# Fitting a minibinder to the small subunit of exodeoxyribonuclease 7

Our target was the small subunit of bacterial exodeoxyribonuclease 7, an enzyme that degrades single-stranded DNA. The site lay along its helices, a long hydrophobic surface bordered by charged residues, mostly glutamates.

The target sequence: MAGTSAAGSRVRFEDALRDLEETVQRLESGELSLEDALAAFERGVGLVRVLNEKLAEVEQRVEVLMRDSQGRLRTRPLDAESE

We began with an 89-residue helical minibinder: MLSEEEIKKLRKILEEYRKKTKEFLRRAFLSFLKILSKIVPSSSKELRSILRSAIEMFLESSKNGDESLYKIREYLKKFVKAFEKEQKK

A model of the two together, with the target as the first chain:
Amino acid sequence: MAGTSAAGSRVRFEDALRDLEETVQRLESGELSLEDALAAFERGVGLVRVLNEKLAEVEQRVEVLMRDSQGRLRTRPLDAESE
Amino acid sequence: MLSEEEIKKLRKILEEYRKKTKEFLRRAFLSFLKILSKIVPSSSKELRSILRSAIEMFLESSKNGDESLYKIREYLKKFVKAFEKEQKK
């Protein structure tokens, strides 16, 4: 079953984002114990790290595609531009 | 083969997702602080100092990217361990 091979990164990204939303909602409920709240916060931080890593990978591929499609002038990294 | 216009649209989509993830983490952090504020109303000054440092690091994360978020995580782990020691007394 190779249904995710063509658009799998987008689907996995949305799953991680949905998990982050659910984690935030659990914290917002105010029903978690201290230990469970810490675990939920740590899970949220981990999900943000994963999402940011996937975003960085996509940004790199965009730089490659820009180089390939329009030539050679767009070799500068995207993240060097942002800050 | 993507055009320059399509690449600009993709960059905007990536920026929107980045904003979304930061907003969700901000909400999670604020909710966690609300829980802490109910549990440690009269905690020791050391525990409150650790919490203050975590808040300051979280506020700086919007300027410095994701590395500050990992530092906040480590500060909060120390806070929980210190809080558990206080309960054992």

Every structure and outcome here came from computation, and none from an experiment. All mutations were in the binder, and each variant was made from the running best and compared with it.

## 1. Position 27

If arginine 27 was changed to tyrosine, the prediction was weaker binding. On helix 1, this arginine had rested against the target's Val24 and formed a salt bridge with its Glu28. The variant had no reliable pose, but tyrosine lacks the positive charge, a likely reason for the loss.

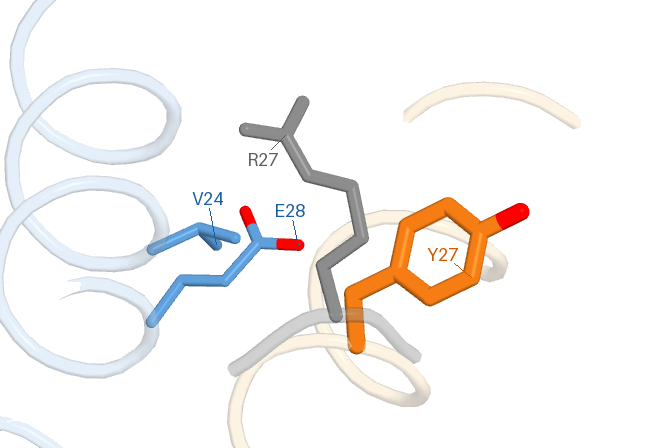
Arginine 27 to tyrosine near the target's Val24 and Glu28, with the old side chain gray, the new one orange and target residues blue. Only one of the repeated predictions is pictured each time, with dashes for its possible hydrogen bonds; a bond that most other predictions lack is treated as absent in the text.

## 2. Positions 7, 27 and 72

For this binder, isoleucine 7 to leucine, arginine 27 to alanine and isoleucine 72 to valine were together predicted to hinder binding. The isoleucines had touched the target's Met66 and Phe41, respectively. No dependable pose emerged, and although the Glu28 salt bridge was again a suspect, any of the three could have mattered.

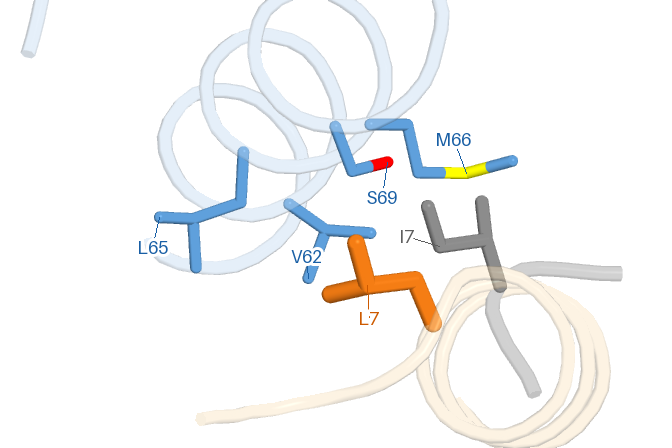
Isoleucine 7 to leucine beside the target's Val62, Leu65, Met66 and Ser69.

## 3. Positions 4 and 28

Introducing glutamate 4 to glutamine and alanine 28 to serine decreased the predicted affinity and left the pose uncertain. Glu4 had made no lasting contact, while Ala28 had grazed the target's Val24, Leu27 and Phe41. A hydroxyl may have suited those oily neighbors poorly, though such faint contacts explained little.

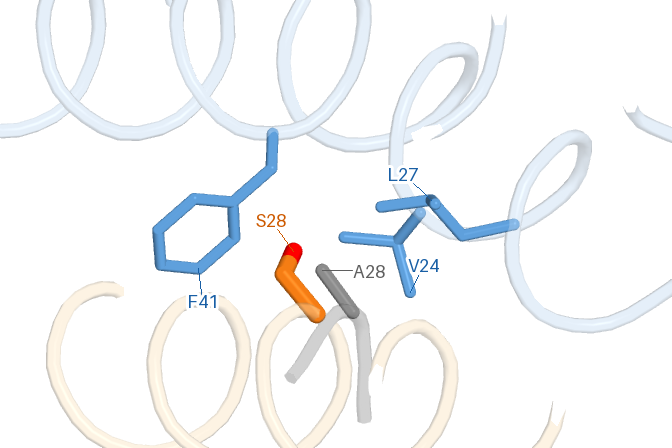
Alanine 28 to serine among the target's Val24, Leu27 and Phe41.

## 4. Positions 18, 21 and 70

Carrying arginine 18 to histidine, threonine 21 to lysine and tyrosine 70 to leucine, the binder was predicted to bind worse than the running best. Arg18 had brushed the target's Asn52 and Leu55, Thr21 had sat against its Leu51, and Tyr70 had hydrogen-bonded to its Arg49. Placing a charge beside leucine could have been costly, but the variant gave no trustworthy pose to inspect.

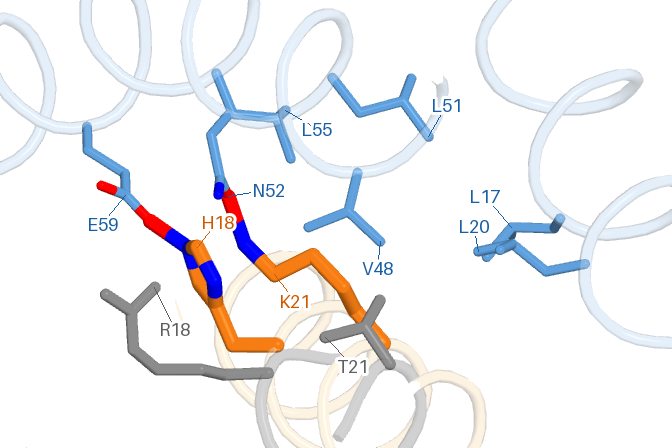
Threonine 21 to lysine and arginine 18 to histidine near the target's Val48, Leu51, Asn52 and Leu55.

## 5. Positions 27 and 66

With arginine 27 to phenylalanine and aspartate 66 to histidine, binding was expected to weaken. The original residues had supplied the salt bridge to the target's Glu28 and, from helix 3, a hydrogen bond to its Asn52. Losing either could have contributed, and the new pose was unresolved.

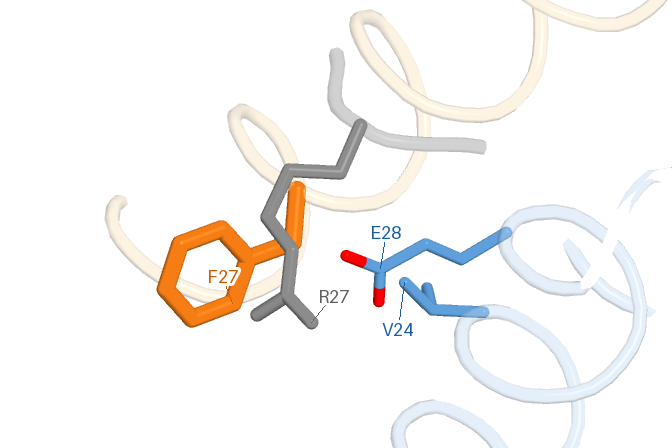
Arginine 27 to phenylalanine beside the target's Val24 and Glu28.

## 6. Positions 7, 24 and 70

Isoleucine 7 to serine, phenylalanine 24 to leucine and tyrosine 70 to phenylalanine together helped predicted binding. Ser7 still touched the target's Met66. The binder's Leu24 kept the target's Leu20 and Glu21 while trading Leu17 for Val24, and Phe70 lost the hydrogen bond to the target's Arg49.

Elsewhere, the binder's Arg11 and Lys20 gained salt bridges to the target's Glu63 and Glu21. Perhaps the helix had settled more comfortably, though no single mutation could claim the credit. All three were carried forward.

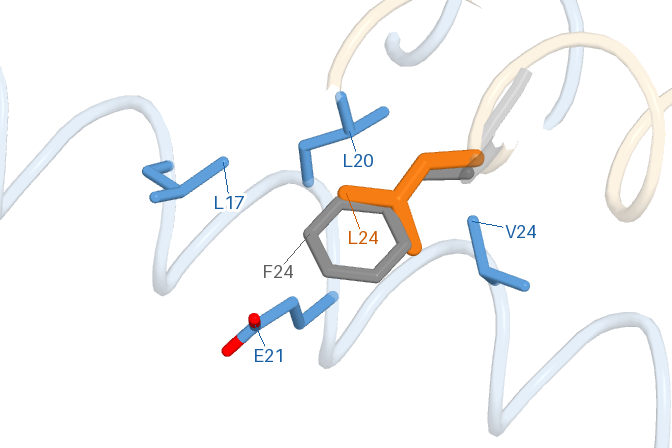
Phenylalanine 24 to leucine against the target's Leu17, Leu20, Glu21 and Val24.

## 7. Positions 20, 24 and 29

Introducing lysine 20 to alanine, leucine 24 to isoleucine and phenylalanine 29 to tyrosine sharply decreased the predicted affinity. Alanine could not keep the salt bridge to the target's Glu21, isoleucine branched differently where leucine had met the target's Leu20 and Val24, and tyrosine added a hydroxyl where the binder had touched Phe41. Without a credible pose, these remained candidate causes.

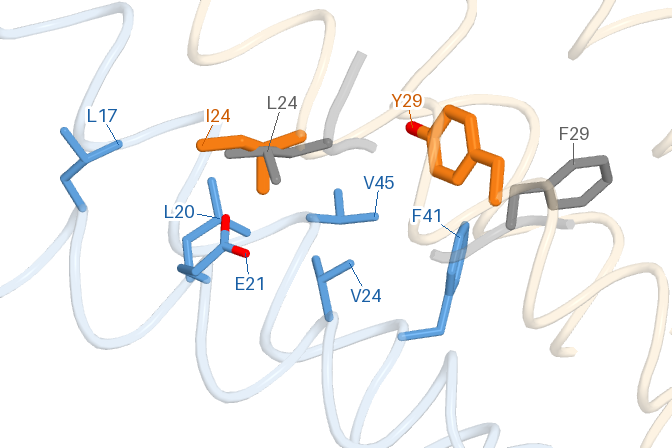
Leucine 24 to isoleucine and phenylalanine 29 to tyrosine near the target's Leu20, Val24 and Phe41.

## 8. Positions 17, 18 and 59

Carrying tyrosine 17 to leucine, arginine 18 to glutamine and leucine 59 to glutamate, the binder fell below the running best in predicted binding. At position 17, leucine kept the target's Phe13 and Leu55 but missed its Leu17. By now Arg18 had a salt bridge to the target's Glu59, and glutamine reduced this to a hydrogen bond. Either loss could have counted, while binder position 59, on helix 2, made no steady contact before or after.

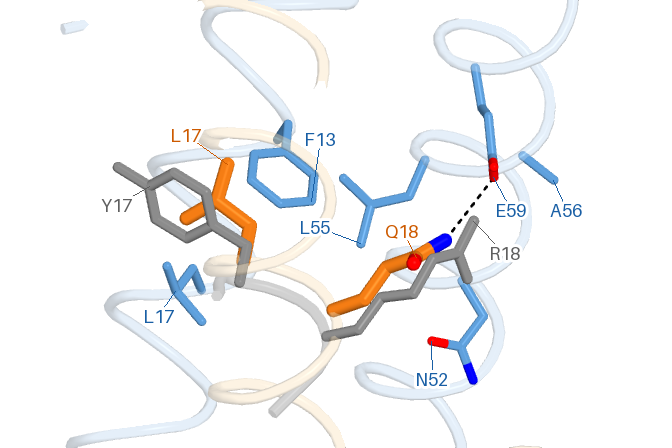
Tyrosine 17 to leucine and arginine 18 to glutamine near the target's Phe13, Leu17, Leu55 and Glu59.

## 9. Positions 29, 32 and 35

If phenylalanine 29 to leucine, phenylalanine 32 to tryptophan and isoleucine 35 to tyrosine were combined, the forecast was poorer binding. The original side chains had covered the target's Phe41, Leu38 and Ala37. The larger rings at 32 and 35 might have crowded that patch, but the pose was too uncertain to tell.

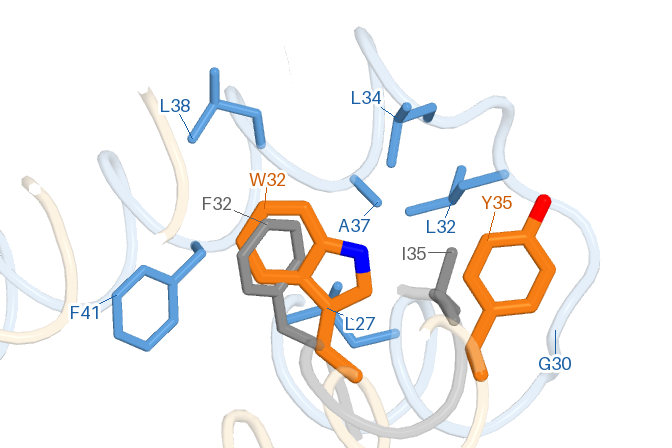
Phenylalanine 32 to tryptophan and isoleucine 35 to tyrosine near the target's Leu34, Ala37, Leu38 and Phe41.

## 10. Positions 11, 31 and 32

For this binder, arginine 11 to histidine, serine 31 to phenylalanine and phenylalanine 32 to glutamine greatly hindered predicted binding, leaving no convincing pose. Arg11 had paired with the target's Glu63, little Ser31 had fitted against its Leu27 and Glu28, and Phe32 had covered its Ala37 and Leu38. Lost charge, added bulk and misplaced polarity were all plausible causes.

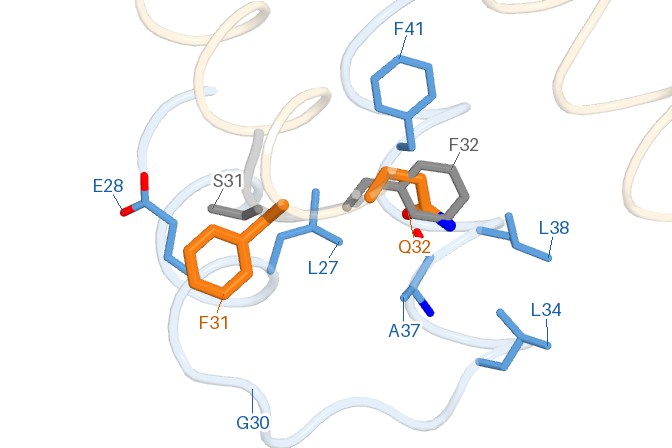
Phenylalanine 32 to glutamine and serine 31 to phenylalanine near the target's Leu27, Glu28, Ala37 and Leu38.

## 11. Position 18

Introducing arginine 18 to methionine lowered the predicted affinity steeply, and no reliable pose remained. Arginine had laid its chain against the target's Leu55 and offered its charge to Glu59. Methionine could imitate the chain but not the charge, so this lone mutation suggested that the salt bridge mattered.

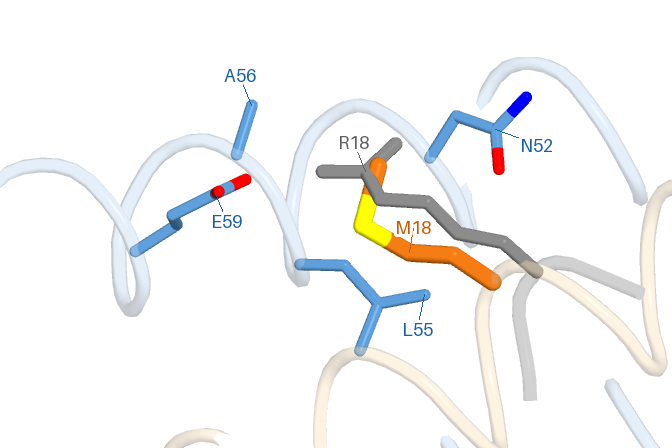
Arginine 18 to methionine beside the target's Asn52, Leu55, Ala56 and Glu59.

## 12. Positions 21 and 49

Carrying threonine 21 to valine and serine 49 to aspartate, the binder was predicted to bind better than the running best. Valine kept threonine's contacts with the target's Val48 and Leu51, plausibly suiting them better with a methyl in place of the hydroxyl. Binder position 49, on helix 2, had no steady contact, though an indirect effect was possible.

The binder's Ala28 also settled against the target's Phe41, while Arg11 lost its salt bridge and Leu25 lost the target's Val45. Both mutations were carried forward.

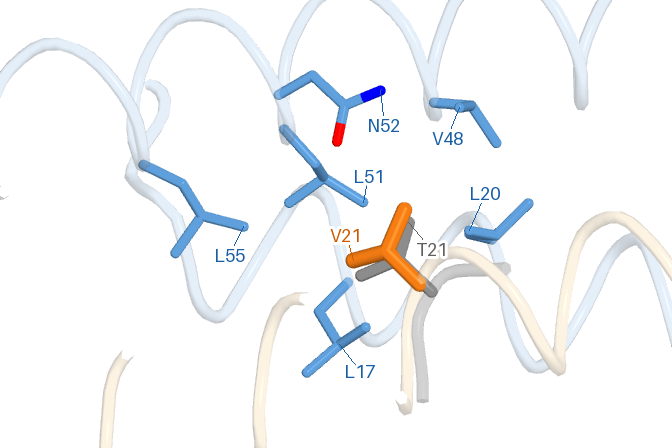
Threonine 21 to valine near the target's Val48, Leu51 and Leu55.

## 13. Positions 2 and 24

With leucine 2 to asparagine and leucine 24 to histidine, modelled binding weakened. Position 2, in the opening loop, let go of the target's Leu65. His24 gained a hydrogen bond to the target's Glu21 but lost its Val24. The new bond apparently did not repay the lost hydrophobic contacts.

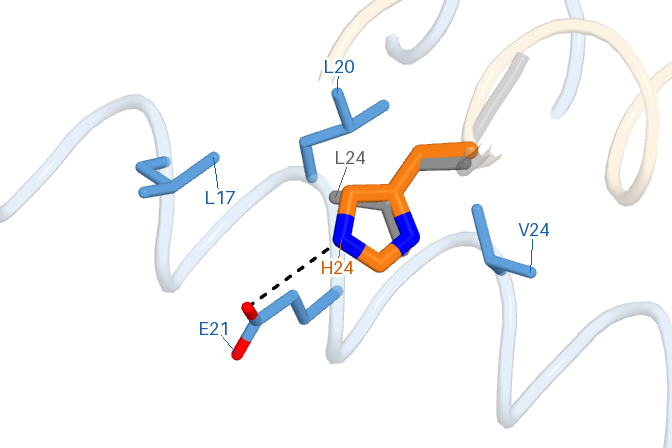
Leucine 24 to histidine against the target's Leu17, Leu20, Glu21 and Val24.

## 14. Positions 18, 24 and 72

Arginine 18 to histidine, leucine 24 to arginine and isoleucine 72 to valine were predicted to hinder binding severely. They replaced the partner of the target's Glu59, put a charge where leucine had met its Leu20 and Val24, and shortened a side chain touching its Phe41. The pose was indeterminate, and blame could not be divided.

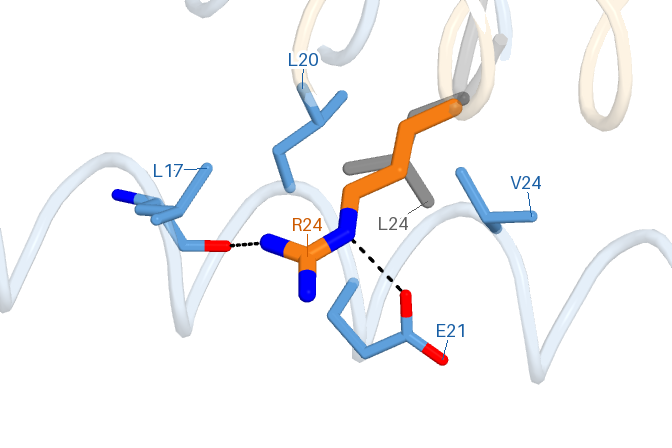
Leucine 24 to arginine near the target's Leu17, Leu20, Glu21 and Val24.

## 15. Positions 17 and 35

Introducing tyrosine 17 to leucine and isoleucine 35 to lysine decreased the computed affinity. Lys35 kept the target's Ala37, added its Ser33 and hydrogen-bonded to the backbone of its Leu32. Position 17 once more lost the target's Leu17, hinting that tyrosine's reach was useful, although this mutation was never tested alone.

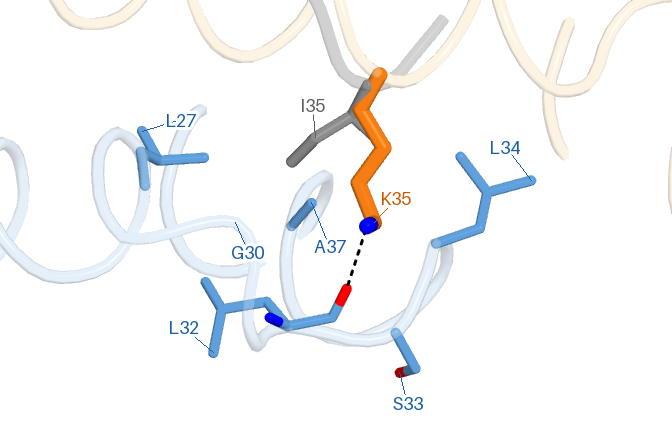
Isoleucine 35 to lysine beside the target's Leu32, Ser33 and Ala37.

## 16. Positions 7 and 73

Carrying serine 7 to phenylalanine and arginine 73 to histidine, the binder was predicted to bind much like the running best. Phe7 extended from the target's Met66 onto Val62 and Leu65, and His73 leaned on its Glu42, which arginine had only skimmed. The binder's Arg11 regained its salt bridge, while Val80 lost the target's Leu34. The extra contacts brought no net benefit, and neither mutation was kept.

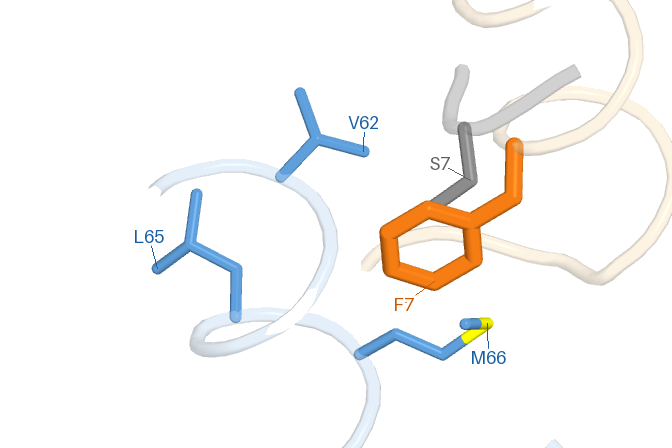
Serine 7 to phenylalanine against the target's Val62, Leu65 and Met66.

## 17. Positions 18, 31 and 32

If arginine 18 to isoleucine, serine 31 to lysine and phenylalanine 32 to histidine were made together, predicted binding was far weaker, with no secure pose. The partner of the target's Glu59 was gone again, and a long side chain replaced the serine beside its Leu27. Phe32 had by then spanned the target's Leu27, Ala37, Leu38 and Phe41, a patch probably ill suited to polar histidine.

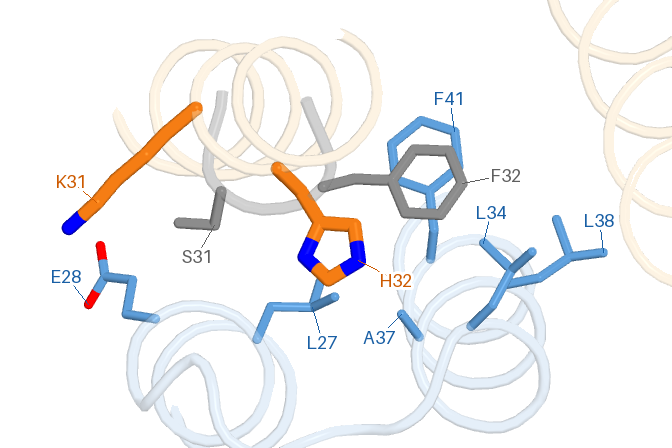
Phenylalanine 32 to histidine and serine 31 to lysine, laid onto the earlier design's pose, near the target's Leu27, Glu28, Leu38 and Phe41.

## 18. Positions 27 and 69

For this binder, arginine 27 to glutamine and leucine 69 to isoleucine hindered predicted binding. Gln27 hardly reached the target's Val24 and Glu28, with no salt bridge, and Ile69 on helix 3 lost the target's Val48. Those losses seemingly outweighed gains elsewhere, including the return of the bridge from the binder's Arg11 to Glu63.

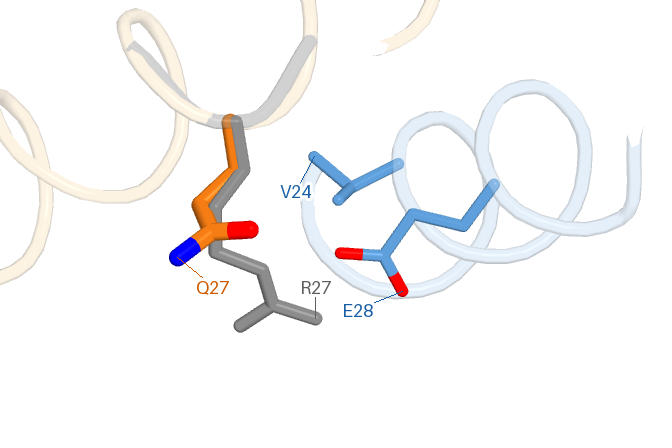
Arginine 27 to glutamine beside the target's Val24 and Glu28.

## 19. Position 29

Introducing phenylalanine 29 to isoleucine greatly increased the predicted affinity, and the mutation was kept. Both side chains lay against the target's Phe41, but the surroundings shifted. The binder's Arg11 recovered its bridge to Glu63, Phe32 reached the target's Leu34 and Arg73 met its Phe41, while the binder's Ile35 and Ile72 lost Ala37 and Phe41, respectively.

A compact, branched side chain may have let the helices seat better. Leucine here had accompanied a predicted loss, but alongside two other mutations, so it offered no clean comparison.

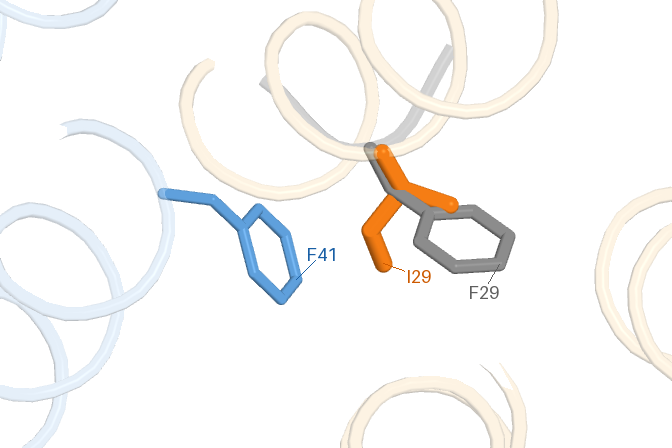
Phenylalanine 29 to isoleucine against the target's Phe41.

## What the target wanted

That last variant was the overall best, with a confidently modelled interface and far better predicted binding than the start. It carried Ser7, Val21, Leu24, Ile29, Asp49 and Phe70.

The final sequence: MLSEEESKKLRKILEEYRKKVKELLRRAILSFLKILSKIVPSSSKELRDILRSAIEMFLESSKNGDESLFKIREYLKKFVKAFEKEQKK

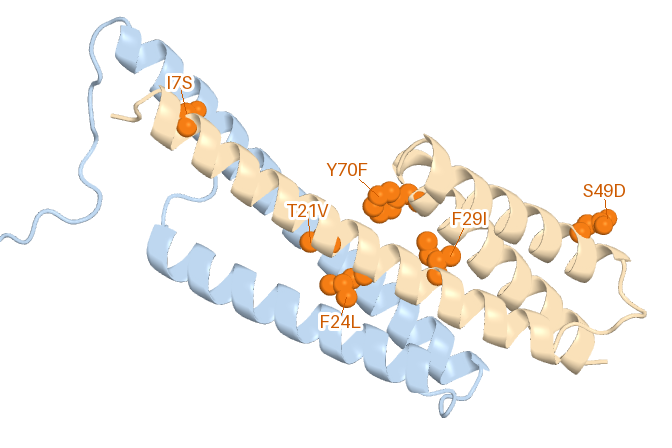
The final complex, with the target pale blue, the binder pale orange and side chains that differ from the start as orange spheres.

The predictions favored a hydrophobic stripe along binder helix 1: Tyr17 across the target's Phe13, Leu17 and Leu55, Val21 against Val48 and Leu51, Leu24 against Leu20 and Val24, Ile29 on Phe41, and Phe32 over Leu34, Ala37 and Leu38. From helix 3, the binder's Leu76, Val80 and Phe83 added cover around the target's Phe41, Leu38 and Leu34.

They also favored positive charges along the acidic border, with binder Arg18 facing Glu59 and Arg27 facing Glu28, joined by Lys20 at Glu21 and Arg11 at Glu63. Every variant replacing Arg18 or Arg27 was predicted to bind worse.

Beyond losing those arginines, the changes to avoid appeared to be polar or charged side chains at binder positions 21, 24 and 32, bulk at 31 and a shorter side chain at 17, though that evidence came from combined mutations. Among mutations tested alone, the predictions most clearly favored keeping arginine at 18 and choosing isoleucine over phenylalanine at 29.